Minibinder design against DNA polymerase III subunit chi

A phenylalanine in a surface loop marked this site on DNA polymerase III subunit chi, from unclassified Gammaproteobacteria. Near it lay an isoleucine, a helical tryptophan and a stretch rich in proline and aspartate. All structures and binding effects described here were predicted by computation, and none was measured in a laboratory.

Target sequence: MTRVDFYVLPEGAAPMRFACDMAARILADQLNVHIHADSRADAVALDGMLWTFRDISFLPHALADDRTPDPAPIIIGWLGQAPTTDAVLINLSHELPDFAGGFRRVIEPVAASPEARAESRERYRQYRELGWELSSQQMDQDQGHANL

Starting binder, 64 residues in three helices: MSREERRRRVLELAEQLVRAFPKSALAVLEYLRKYRERVGPSSPENEEILREVEEVVREMLRRR

Predicted structure:
Amino acid sequence: MTRVDFYVLPEGAAPMRFACDMAARILADQLNVHIHADSRADAVALDGMLWTFRDISFLPHALADDRTPDPAPIIIGWLGQAPTTDAVLINLSHELPDFAGGFRRVIEPVAASPEARAESRERYRQYRELGWELSSQQMDQDQGHANL
Amino acid sequence: MSREERRRRVLELAEQLVRAFPKSALAVLEYLRKYRERVGPSSPENEEILREVEEVVREMLRRR
Repeated sequence: MTRVDFYVLPEGAAPMRFACDMAARILADQLNVHIHADSRADAVALDGMLWTFRDISFLPHALADDRTPDPAPIIIGWLGQAPTTDAVLINLSHELPDFAGGFRRVIEPVAASPEARAESRERYRQYRELGWELSSQQMDQDQGHANL
Repeated sequence: MSREERRRRVLELAEQLVRAFPKSALAVLEYLRKYRERVGPSSPENEEILREVEEVVREMLRRR
């Protein structure tokens, strides 16, 4: 059963930076993660961030169109291709990807703009109609990430 | 930092990287090469940590 966790970000927080932080945590728990972006340009930007996001930190990652035989634990996609992992999806796109139901957990960061909040409410309704388990957390400025 | 703390971090980083690519030693070594290109030297201390990580990684890969 898929669970969706919404993370409402404070003003000034970037969803891509949040995705890097969360991917690092998921990798530390030895789980694979797929990050879904709106476009290849966004995926390339996120790829670049993962190289430099933390000082002396290894976050092995690859774009979804990379054809290596040993896939990286962090895959960044923008196409509807289903990944081979069933662990965690981080959704940075404006839409619900049709492969989201293949994951045990979906993470939905929500930027602090009215547009992002409206899009998030629509996705929340879509997930509820699918019968998935939902949660929502407000991130504060002091911590920059949610409690679990 | 202390020598003990640095060694622990080196081992953690090396183990994490080798575990991330369980099927291919080339994938591990290619990641390290790309890391040096993309990140580059940030400080003499970080360069020393990276060099030690590379040594430990190569040893771990020899044991596979």

In the starting model, binder L13, L17, L32, L50 and V53 surrounded target F58, while binder Y31, K34, Y35 and R38 lay against target W51. Each candidate was made from the current lead, initially this design, and compared with it.

The first candidate combined K to Y at position 23 with N to Y at position 46. Loop residue K23 had made a backbone hydrogen bond to target D70, and N46 in helix 3 had hydrogen bonded to target D55 and touched I56. The pair was predicted to be neutral and was not kept. Y23 only grazed D70, and Y46 retained just the I56 contact, suggesting that the lost bonds were dispensable or offset.

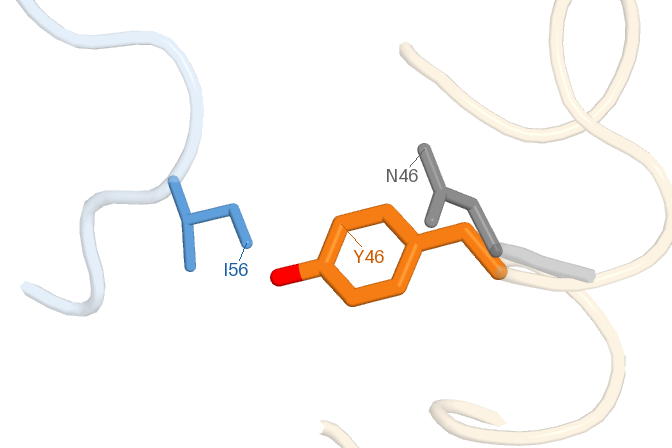
N to Y at position 46 beside target I56, with the old side chain gray, the new one orange and target residues blue. Each close-up shows one of several predicted models, with close polar atoms joined by dashes; some don't hold up in repeat predictions, and the text doesn't count them.

Next came L to R at position 13, where the helix 1 leucine had rested on target F58. This candidate outperformed the start in silico and became the current lead. R13 kept the F58 contact and hydrogen bonded to the target's S57 backbone, while the pose shifted and binder R6 formed a salt bridge with target D55. Arginine probably suited this position because its stem can cover a ring while its tip reaches backbone oxygens.

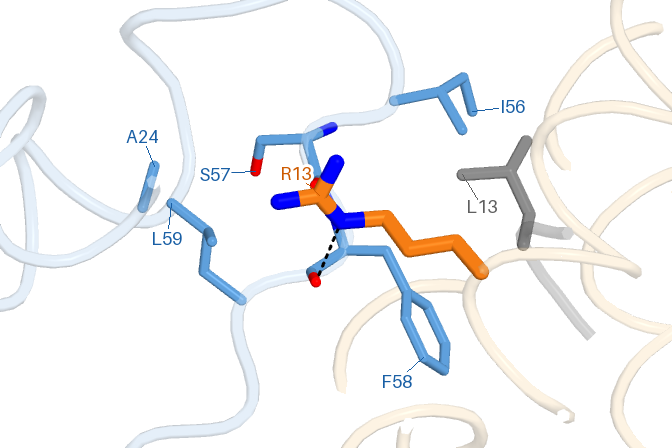
L to R at position 13, with target I56, S57, F58 and L59.

In helix 2, L to G at position 26 accompanied K to R at position 34. L26 had touched target P69 and D70, with a backbone hydrogen bond to the latter, and K34 had lain on target W51. Together they were predicted to stabilize the complex, and both entered the current lead. G26 kept the backbone bond, and R34 added a salt bridge to target D66 while staying on W51. That charge pair may have helped, though neither replacement was tested alone.

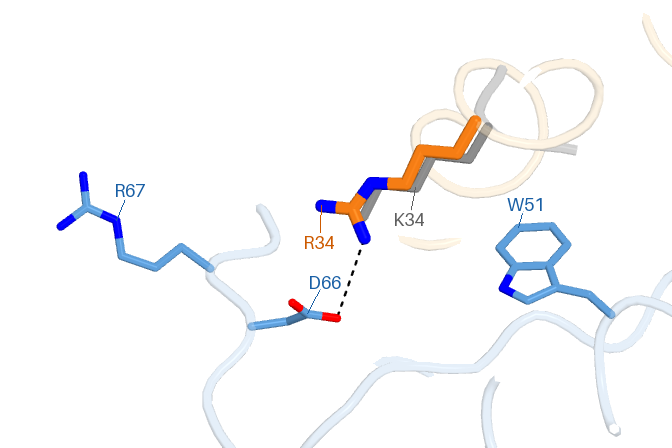
K to R at position 34, with target W51, D66 and R67.

A to P at position 25 altered an early helix 2 residue that had only brushed target D70. It was predicted to weaken binding greatly and was dropped. P25 made no lasting target contact, and binder R6 and V10 lost their holds on target D55 and I56. Proline's constrained backbone may have changed how the helices sat, but the local contacts did not explain so large an effect.

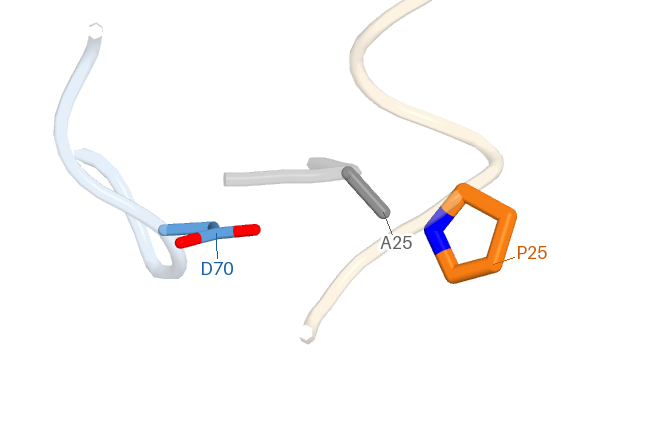
A to P at position 25, near target D70.

S to F at position 42 involved a loop serine that by then had no persistent target contact. The predicted effect was neutral, leaving the current lead in place. F42 found no partner either, so the ring apparently had nothing to cover.

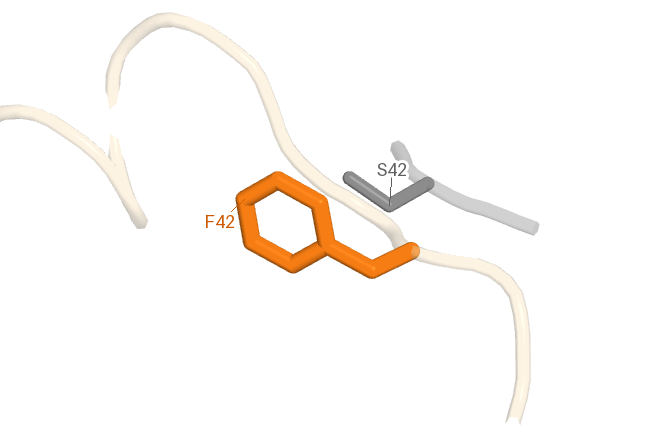
S to F at position 42, with no target residue close enough to draw.

Another candidate joined A to P at position 25 with Y to H at position 31. A25 had skimmed target D70, whereas Y31 had touched target W51 and F58 through H61, hydrogen bonding to S57 and the backbone of F58 and L59. The candidate underperformed in silico by a wide margin. The pose shifted, P25 sat clear of the target, and H31 kept only W51, P60 and the backbone bonds. Given its effect alone, the proline could have accounted for the decline.

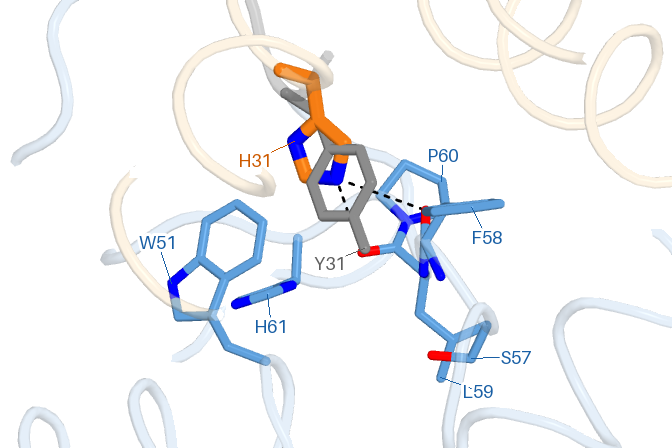
Y to H at position 31, with target W51 and S57 through H61.

Y to H at position 31 was also paired with K to D at position 23. The tyrosine had spanned target W51 and the F58 loop, while K23 had just grazed target D70 and P71. This combination was predicted to be neutral and was not adopted. D23 remained peripheral, and H31 touched W51, F58 and P60 without the hydrogen bonds. A smaller aromatic ring thus seemed tolerable, unless the aspartate masked a cost.

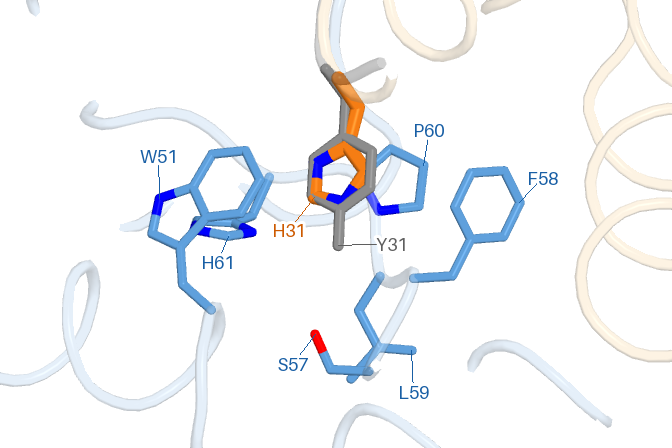
Y to H at position 31, shown against target W51, F58 and P60.

R to L at position 13 was then combined with Y to H at position 31. R13 had lain against the like-charged target R54 and hydrogen bonded to the I56 and S57 backbone, and Y31 had held its broad contacts around target F58. The pair was predicted to be deleterious and was set aside. L13 touched only F58, and H31 again met W51, F58 and P60. Since the histidine had just been tolerated, losing arginine was the likelier cause, consistent with the earlier gain at position 13.

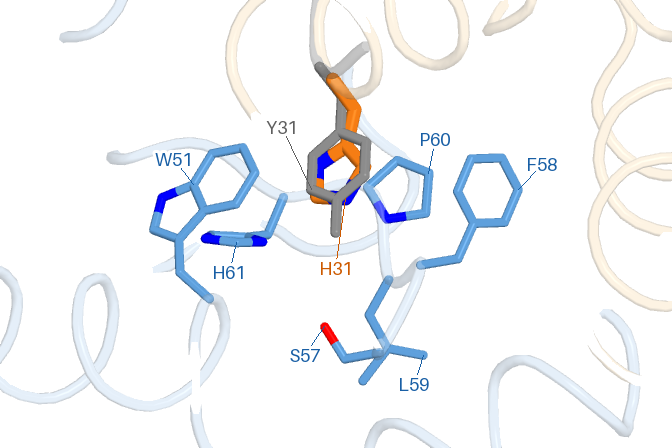
Y to H at position 31, among target W51, S57, F58 and L59.

R to H at position 38 replaced a helix 2 arginine that had lain on target W51 and formed a salt bridge with D47. Binding was predicted to weaken, so R38 stayed. H38 still touched W51 but lost the bridge, probably because histidine is shorter and mostly uncharged.

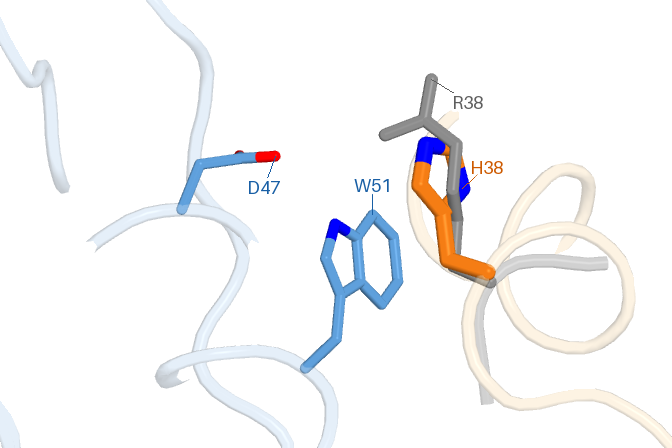
R to H at position 38, with target D47 and W51.

F to V at position 21 changed the loop after helix 1, where the ring had settled against target L27, Q30, L31, N32 and P73. The replacement was predicted to destabilize the complex severely and was discarded. V21 made only a glancing contact with N32. The short, branched side chain apparently could not span this patch.

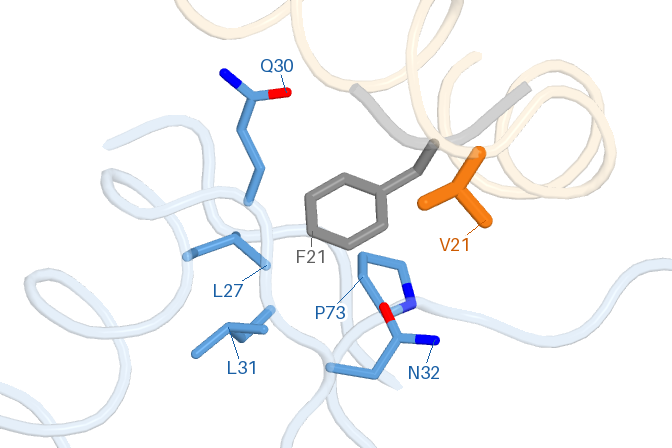
F to V at position 21, with target L27, Q30, L31, N32 and P73.

A further candidate carried R to Y at position 13 and F to L at position 21. R13 had bonded to the target's I56 and S57 backbone, and F21 had covered the patch between target L27 and P73. It heavily underperformed the current lead in silico. Y13 touched target A28 and F58 without those bonds, and L21 merely skirted the patch. Either could have been responsible, although the valine result suggested that position 21 needed more than a greasy side chain.

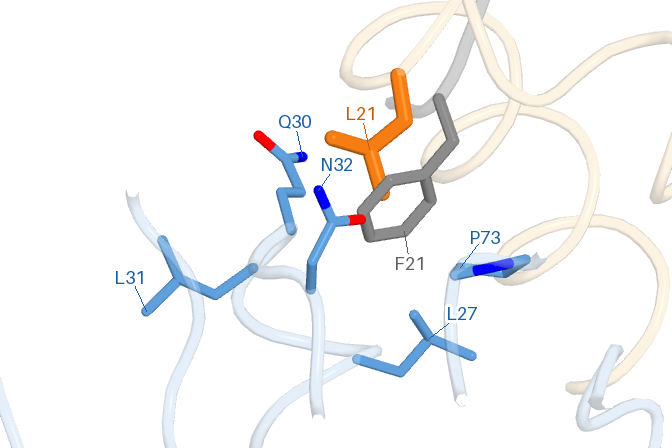
F to L at position 21, with target L27, Q30, L31, N32 and P73.

E to L at position 15 concerned a helix 1 glutamate with no regular target contact. It was predicted to be beneficial, and this candidate became the current lead. L15 also stayed off the target, but binder L17 reached target L27, binder V18 met target F58, and binder R64 paired with target D70. The effect was presumably indirect, perhaps through the stability or placement of helix 1.

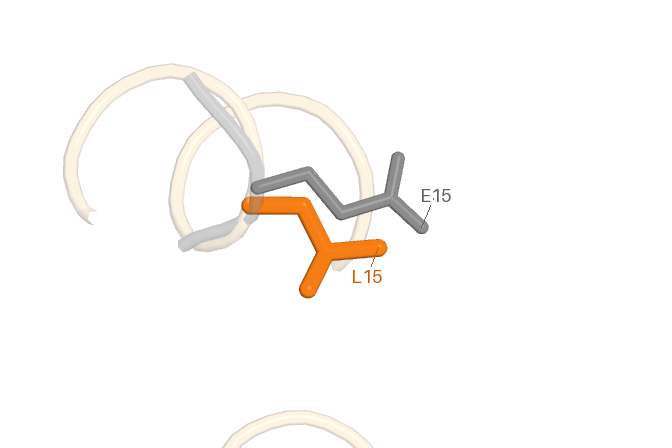
E to L at position 15, with no target residue near enough to show.

On this background, A to P at position 25 and Y to H at position 31 were tried together again. A25 had still only brushed target D70, and Y31 had retained its network from target W51 to H61. The pair was predicted to be strongly deleterious. The pose moved, P25 had no stable partner, and H31 lost S57 and H61 while keeping its backbone bonds. The proline again seemed the likelier cause.

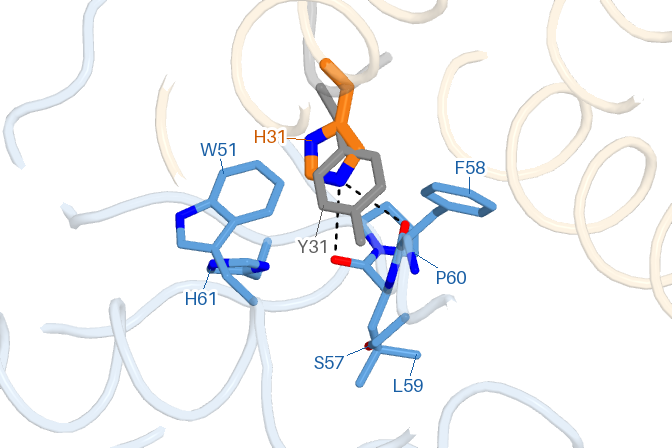
Y to H at position 31, beside target W51, F58, P60 and H61.

A to P at position 25 was also repeated alone, removing the alanine that had lightly touched target D70. Once more, binding was predicted to weaken sharply. P25 stayed off the target, the pose shifted, and binder R6 and V10 again left target D55 and I56. Proline was therefore sufficient for a large loss, probably by disturbing the binder's geometry.

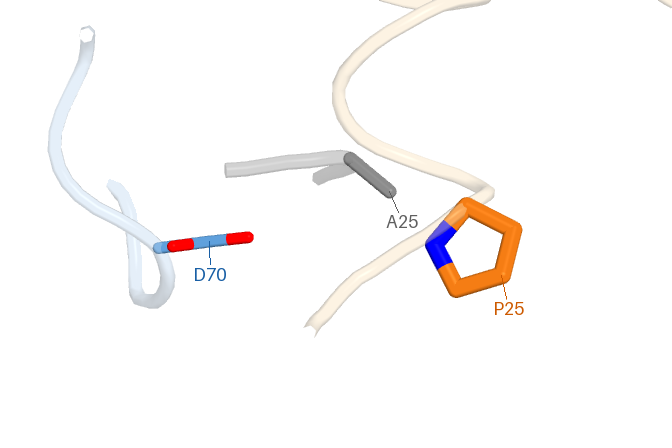
A to P at position 25, alongside target D70.

Y to L at position 31 came with R to L at position 34. Both original residues had touched target W51, and Y31 had also bonded to the F58 loop. This candidate underperformed badly in silico. No reliable bound arrangement emerged, so new contacts could not be assigned. Removing a ring and a charge beside W51 may have been too much, but their shares could not be separated.

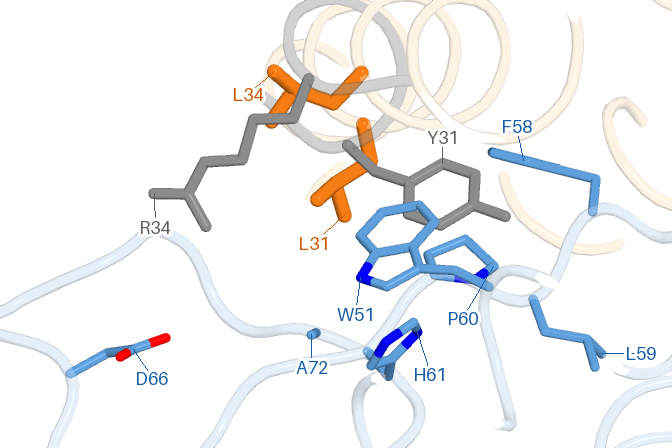
Y to L at position 31 and R to L at position 34, with target W51, F58, P60 and D66.

A to F at position 14 was paired with Y to V at position 31. A14 had sat against target F58, and Y31 had stretched from target W51 to H61. Substantial destabilization of the complex was predicted. F14 touched I56 and F58, while V31 kept only W51 and P60, with no hydrogen bonds. Crowding at 14, lost coverage at 31, or both could have been the reason.

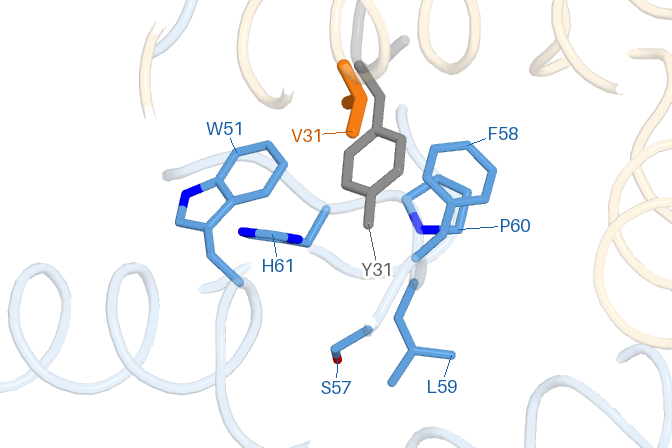
Y to V at position 31, with target W51 and S57 through H61.

V to A at position 10 was combined with Y to W at position 35. V10 had rested on target I56, and Y35 on target W51. The pair was predicted to weaken binding greatly and was not kept. A10 touched F58 instead, and W35 spread across W51, I56, S57 and F58, while binder V18 lost its F58 contact. The larger ring may have displaced its neighbors, or the alanine may have left I56 poorly covered.

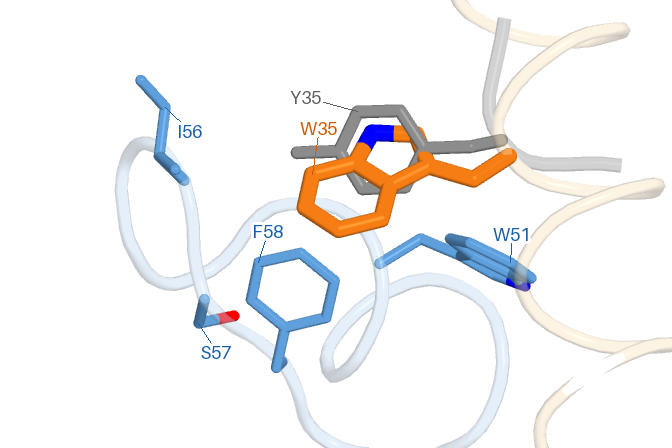
Y to W at position 35, with target W51, I56, S57 and F58.

The best design overall was the candidate that introduced E to L at position 15, retaining L to R at position 13, L to G at position 26 and K to R at position 34. It far outperformed the start in silico, with a confidently modelled interface.

Final sequence: MSREERRRRVLERALQLVRAFPKSAGAVLEYLRRYRERVGPSSPENEEILREVEEVVREMLRRR

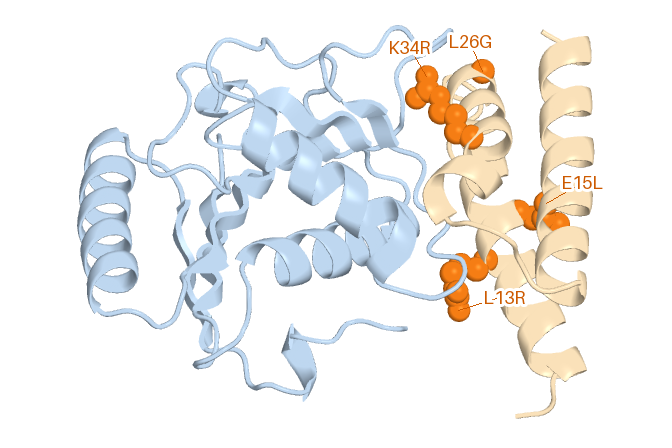
The final complex, with the target pale blue, the binder pale orange and side chains that differ from the start as orange spheres.

The predictions favored nonpolar cover for target F58, supplied by binder A14, V18, L32 and V53, and for target I56, supplied by V10 and I49. They favored phenylalanine at binder position 21 against the patch from target L27 to N32 and P73. At position 31, between target W51 and the F58 loop, they favored an aromatic ring: tyrosine was retained and histidine appeared tolerable, while leucine and valine occurred only in much poorer double replacements.

Around that core, the models favored arginine at 38 to reach target D47 across W51, and binder R6 and R64 paired with target D55 and D70. Arginine was also preferred at 13 and retained at 34, although neither the S57 bond nor the D66 bridge persisted in the final model. Leucine at 15 helped without touching the target, and positions 23 and 42 looked permissive. The changes to avoid, according to these predictions, were proline at 25, smaller aliphatic residues at 21 and histidine at 38, with further caution about pairing added bulk at 14 or 35 with smaller residues elsewhere in the core.